Client: An arginine sits on a loop between a strand and a helix in my target, a bacterial ferrous iron transporter FeoA-like domain-containing protein. What does a binder need around that site?

The target sequence is MPHADPRSARNGRGRLVSTPVATPSLDQLRPGGRGRITRIDGEDGLVQRLMEMGLLEGEEVEVVGFAPMGDPMEVRLGDYRLSLRRVEAARVHVEPL

The starting 86-residue minibinder is MKKIVRFRKEDIEEKDFDEEDDIADLRLRNKEGDVLLLRAIIDPDEGAAYLTAFLPTKGVSSPMQRVPLEVVKKYLNGEVEFEIDQ

Folding the sequences together gives this model.
Amino acid sequence: MPHADPRSARNGRGRLVSTPVATPSLDQLRPGGRGRITRIDGEDGLVQRLMEMGLLEGEEVEVVGFAPMGDPMEVRLGDYRLSLRRVEAARVHVEPL
Amino acid sequence: MKKIVRFRKEDIEEKDFDEEDDIADLRLRNKEGDVLLLRAIIDPDEGAAYLTAFLPTKGVSSPMQRVPLEVVKKYLNGEVEFEIDQ
Repeated sequence: MPHADPRSARNGRGRLVSTPVATPSLDQLRPGGRGRITRIDGEDGLVQRLMEMGLLEGEEVEVVGFAPMGDPMEVRLGDYRLSLRRVEAARVHVEPL
Repeated sequence: MKKIVRFRKEDIEEKDFDEEDDIADLRLRNKEGDVLLLRAIIDPDEGAAYLTAFLPTKGVSSPMQRVPLEVVKKYLNGEVEFEIDQ
């Protein structure tokens, strides 16, 4: 006989809260969209190179546009432009401005 | 007035290739002390690549350009001429 145990819910501490909208990643902004970098996911060599190229927390970034197939995309960091694979941009979380 | 900033193979300080995503990243420094940051995102099925180039020592950047692989192979060998307005 399966044990339907309503007391299991009592032992977990849960409540319904409004779910905050997750911050978007850079690849989710439209052309002309701007964001401030809040977090970059990962610790691999690709992310390290992105950071060395200036993709850093607190920096402002703008999506300039996308190649016709949707990848790569072009972004602007201050006065310079950088091409990104969408998988790279997806690691970059932004607060939209 | 236009100026050509030139780089060649021995100017390559760092070269990295991400085979999974077909990304090449180069840093070059010539004898004049100019620095070039070059990124190529390669689409081998189209026979082309998407390039961006930035000279932080001059504060000049190129827009993203689609170029044939033969051109990108020359750039990835460090043979780069970058035209700037002075």

Consultant: All structures and outcomes here are predicted rather than measured, so real binding may differ. Your arginine is target R85. It follows the strand from Y80 to L84, which meets the binder's sheet, and a nearby target helix presents R49, E52 and M53. Each design is compared with the best so far, the parent sequence.

Client: What does mutating the binder from D to E at position 22 do?

Consultant: It is computed to be unfavorable. D22, on the third strand, only grazes target R85, while the longer glutamate forms a salt bridge with it. That gain doesn't explain the result. D22 stays.

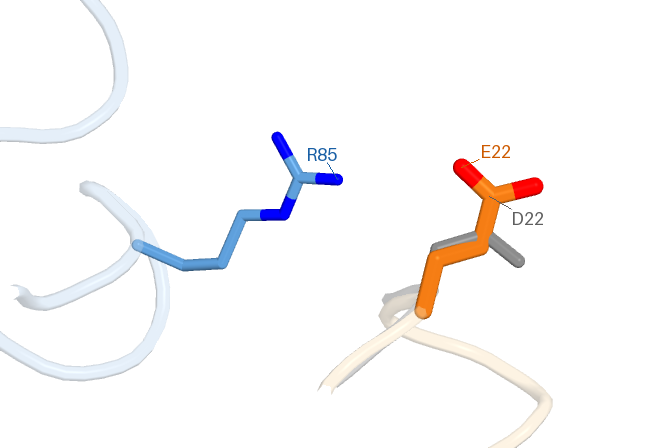
D to E at position 22 near target R85, with the old side chain gray, the new one orange and target residues blue. Here and below, any dashes link polar atoms that lie close in one sampled model; the text counts only contacts that most of the models share.

Client: What about R to S at position 39 with T to Y at position 52?

Consultant: The calculation strongly disfavors the pair, so it is dropped. Both original strand residues hydrogen-bond to target S83, and binder R39 also pairs with target E88. The variant cannot be placed reliably, and neither mutation can be blamed alone.

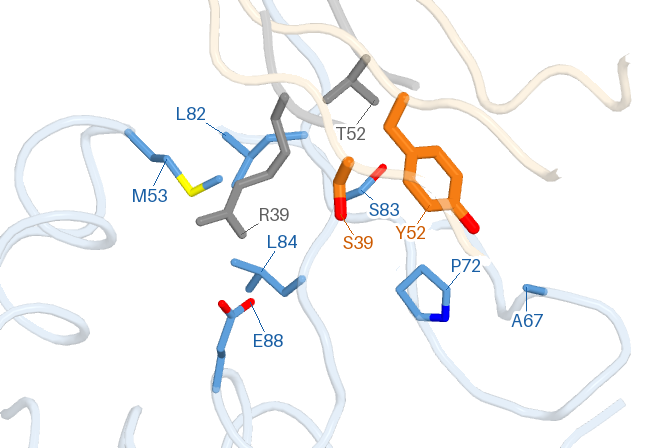
R to S at position 39 and T to Y at position 52, with target M53, S83 and E88.

Client: And D to V at position 25?

Consultant: That is computed to be very unfavorable. D25, on the third strand, forms a salt bridge with target R49. With valine the binding arrangement becomes uncertain, plausibly because the charge pairing is gone. D25 stays.

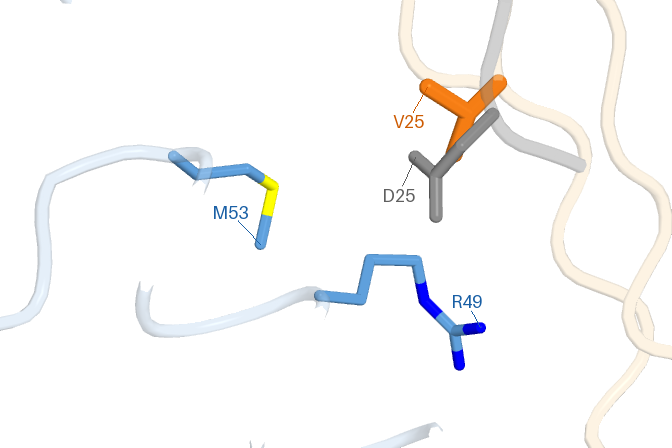
D to V at position 25, with target R49 and M53.

Client: How does D to L at position 21 fare?

Consultant: It is favored by the calculation and joins the parent sequence. This loop residue keeps its backbone hydrogen bond to target R85 and now also rests against V87 and E88. Leucine probably suits their nonpolar carbons better, and it removes a negative charge near E88.

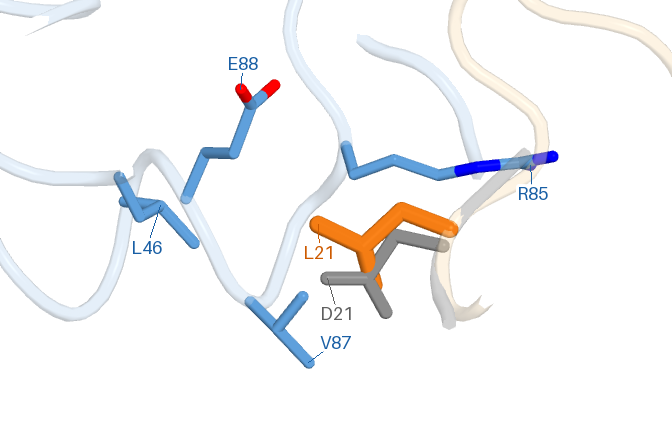
D to L at position 21, with target R85, V87 and E88.

Client: Suppose we combine L to V at position 21 with D to N at position 25.

Consultant: That design is strongly disfavored and discarded. No dependable complex emerges. Valine may fall short of target V87, and neutral asparagine cannot form the salt bridge to target R49, but these effects aren't separated.

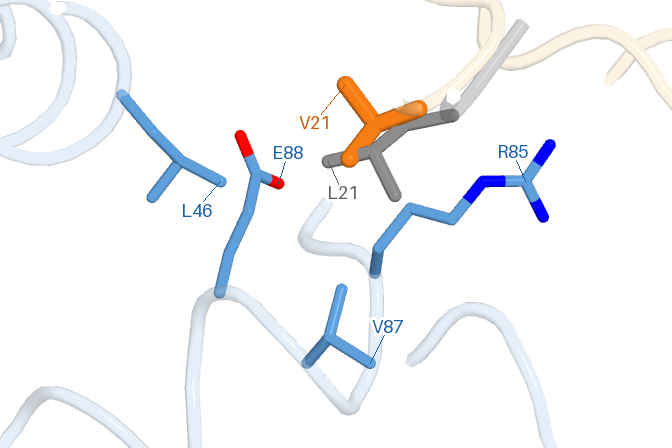
L to V at position 21, with target R85, V87 and E88.

Client: What of V to I at position 35 with F to M at position 54?

Consultant: The pair is computed to be about neutral, so the parent sequence stands. Neither residue at strand position 35 steadily touches the target. On the fifth strand, methionine lies against target Y80 as phenylalanine does, though binder T52 and S61 lose some contact.

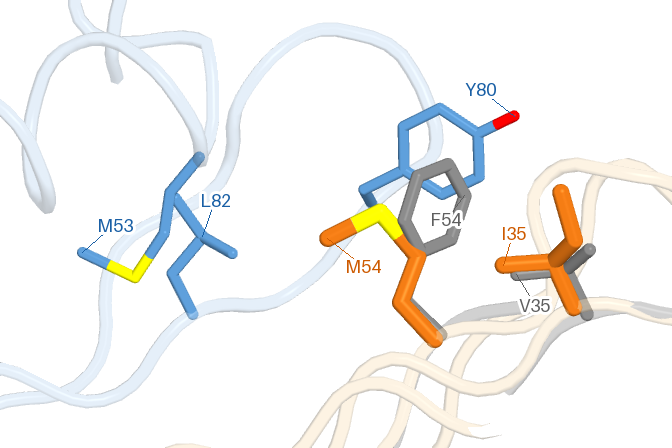
V to I at position 35 and F to M at position 54, with target M53, Y80 and L82.

Client: And D to P at position 25 with I to L at position 41?

Consultant: This is disfavored by the calculation and not kept. Leucine, on the fourth strand, preserves the packing against target P72 and S83 through R85. Proline loses the salt bridge to target R49 and generally suits strands poorly, though its share of the cost isn't isolated.

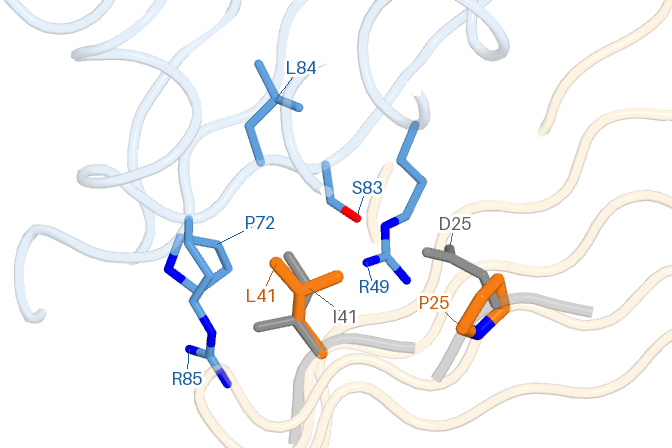
D to P at position 25 and I to L at position 41, with target R49, P72 and R85.

Client: What happens with I to Y at position 23?

Consultant: It is computed to be highly unfavorable. I23, on the third strand, nestles against target R85 and E88. Tyrosine leaves the binder's placement unresolved, perhaps because its ring is too bulky. I23 stays.

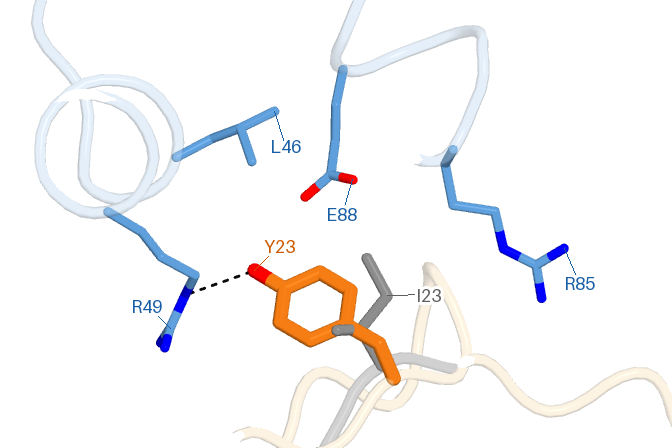
I to Y at position 23, with target R49, R85 and E88.

Client: How about F to Q at position 54?

Consultant: The calculation strongly favors it, and Q54 enters the parent sequence. Like phenylalanine, glutamine leans on target Y80, but it adds hydrogen bonds to the backbone of target M53 and R81. It probably satisfies polar groups that a phenyl ring cannot. Binder D16 and D25 also gain packing against the target helix.

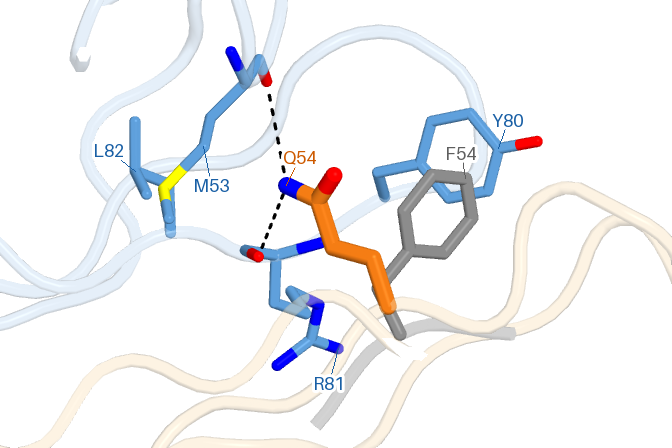
F to Q at position 54, with target M53, Y80 and R81.

Client: And D to V at position 16 with L to V at position 51?

Consultant: Together they are computed to be favorable, and both carry forward. Position 16 touches target R49 before and after, while position 51 has no stable contact either way. Valine's preference for strands may help, but the contacts don't explain the gain.

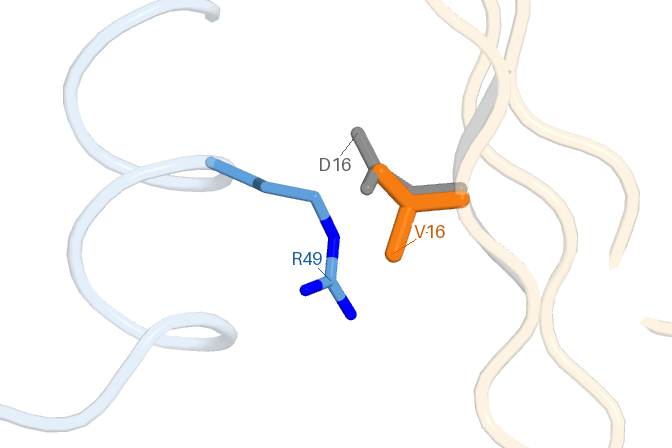
D to V at position 16, with target R49.

Client: What about E to W at position 46 with S to Y at position 62?

Consultant: The calculation is essentially indifferent, and neither is adopted. Both sit in loops at the fringe. Position 46 loses a faint contact with target M69, and position 62 still only brushes target R81.

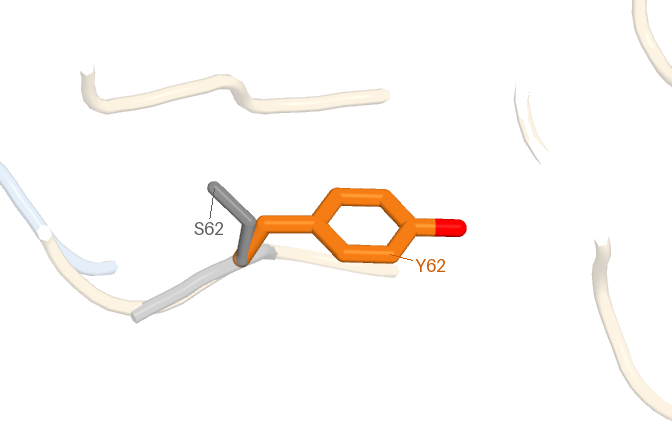
S to Y at position 62, with no target residue near enough to draw.

Client: What does P to I at position 56 do?

Consultant: It is strongly disfavored, so P56 remains. This loop proline hardly meets target Y80, yet the variant has no reliable placement. Proline may hold the loop in shape, since so faint a contact explains little.

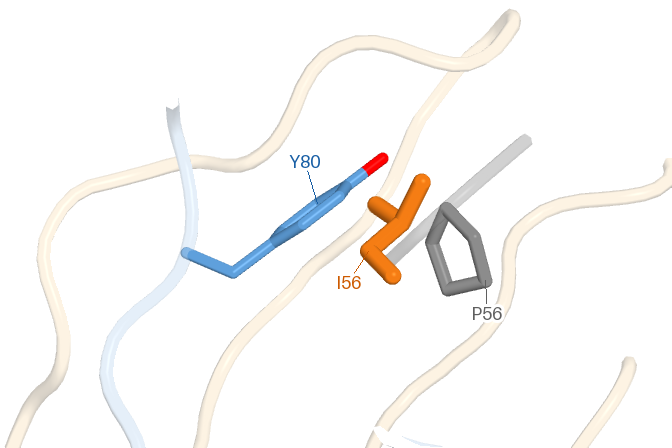
P to I at position 56, laid onto the parent sequence's pose beside target Y80.

Client: And I to H at position 23?

Consultant: That is computed to be unfavorable and is set aside. Histidine trades packing against target R85 for a hydrogen bond to E88, while binder L21 loses touch with target V87. The polar contact apparently doesn't repay the lost packing.

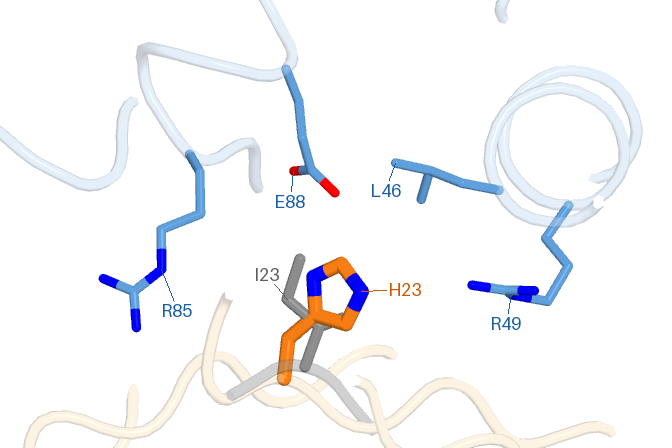
I to H at position 23, with target R85 and E88.

Client: How do M to G at position 1 and R to K at position 27 fare?

Consultant: They are computed to make little difference, leaving the parent sequence unchanged. Position 1 has no lasting target contact. On the third strand, lysine keeps arginine's salt bridge to target E52, suggesting either positive residue serves.

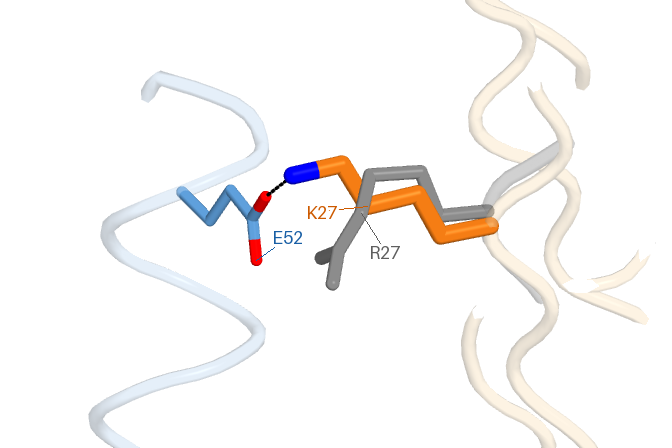
R to K at position 27, with target E52.

Client: What about I to S at position 41?

Consultant: It is neither favored nor disfavored, so I41 stays. Serine keeps contact with target P72 but gives up S83 through R85, and binder T52 loses a hydrogen bond to S83. A new backbone hydrogen bond between binder D22 and target R85 may compensate.

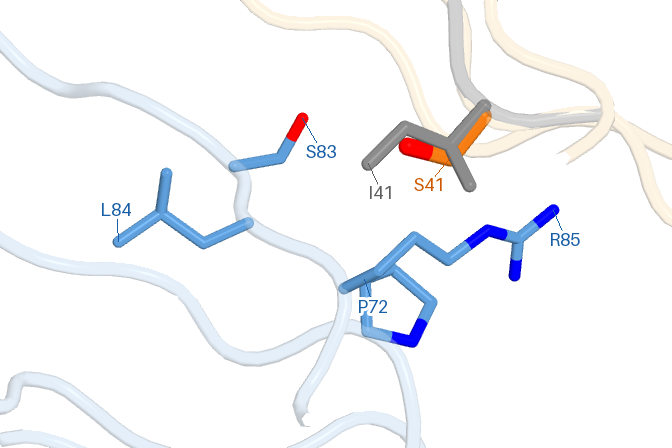
I to S at position 41, with target P72, S83, L84 and R85.

Client: And L to F at position 21 with I to M at position 41?

Consultant: The calculation strongly disfavors this design, and it is dropped. Phenylalanine keeps target V87 and the backbone bond to R85, but exchanges E88 for L46. Methionine retains isoleucine's partners, while binder T52 loses target R81. Crowding is possible, but these modest shifts don't account for so large a penalty.

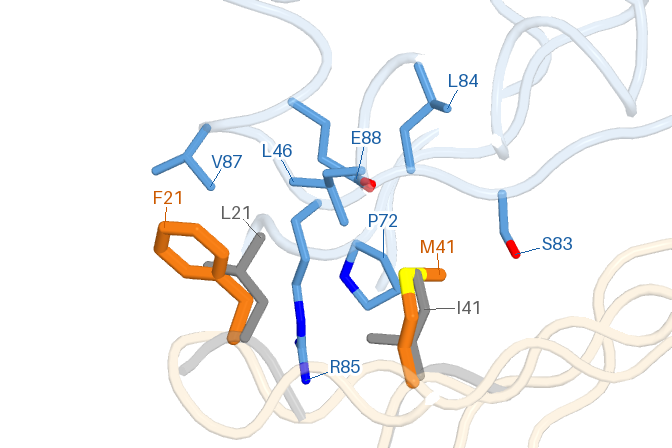
L to F at position 21 and I to M at position 41, with target L46, P72, R85 and V87.

Client: What of A to V at position 24 with Q to K at position 54?

Consultant: The pair is computed to be very unfavorable, and neither is kept. Strand position 24 has no steady partner in either form. Lysine still meets target Y80 but lacks glutamine's hydrogen bonds to the target backbone, and binder R27 loses its salt bridge to E52. Those losses may matter, though valine could contribute too.

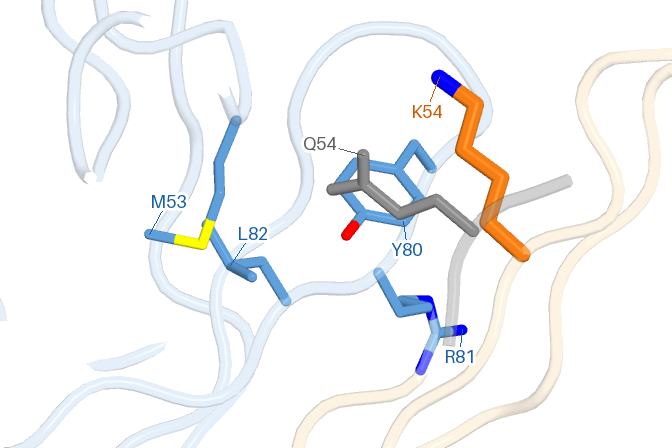
Q to K at position 54, with target M53, Y80 and R81.

Client: And R to H at position 39?

Consultant: It is heavily disfavored by the calculation, so R39 stays. Despite lying near the like charge of target R49, this arginine touches M53, hydrogen-bonds to the S83 backbone and pairs with E88. The shorter, mostly neutral histidine probably cannot do all that, and no trustworthy complex results.

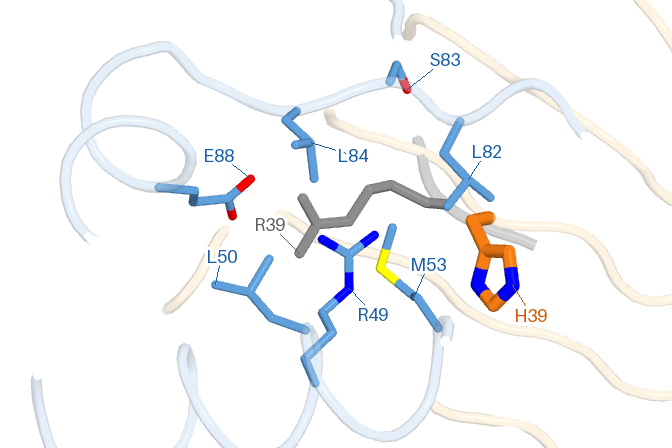
R to H at position 39, with target R49, M53, S83 and E88.

Client: Which design comes out best?

Consultant: The one carrying V16, L21, V51 and Q54, which is strongly favored over the start and has a confidently predicted interface.

Its sequence is MKKIVRFRKEDIEEKVFDEELDIADLRLRNKEGDVLLLRAIIDPDEGAAYVTAQLPTKGVSSPMQRVPLEVVKKYLNGEVEFEIDQ

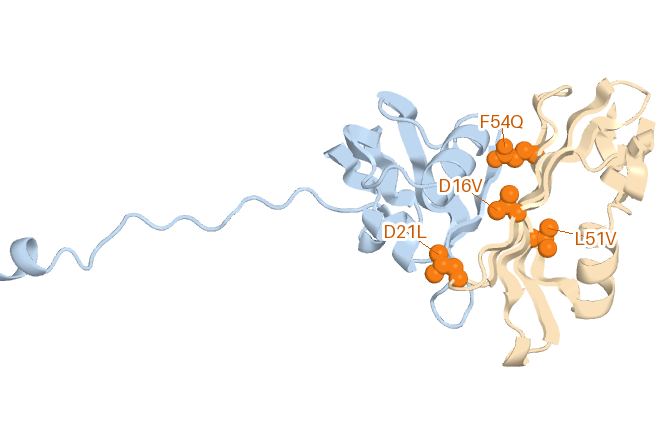
The whole final complex, with the target pale blue, the binder pale orange and side chains that differ from the start as orange spheres.

Client: So what does this target want from a binder?

Consultant: The predictions favor hydrogen bonds to its backbone, from binder R39 and T52 to target S83 and from binder Q54 to target M53 and R81. Around these they favor complementary charges: D25 facing target R49, R39 facing E88, and arginine or lysine at position 27 facing E52. Near target R85 and V87 they prefer medium-sized aliphatic side chains, L21 and I23, while position 41 tolerates serine.

They argue against rings at position 23, removing the charge at position 25, and replacing R39 or P56. Aromatics on the fringe loops bring no computed benefit, and an extra salt bridge, as at position 22, need not be an improvement.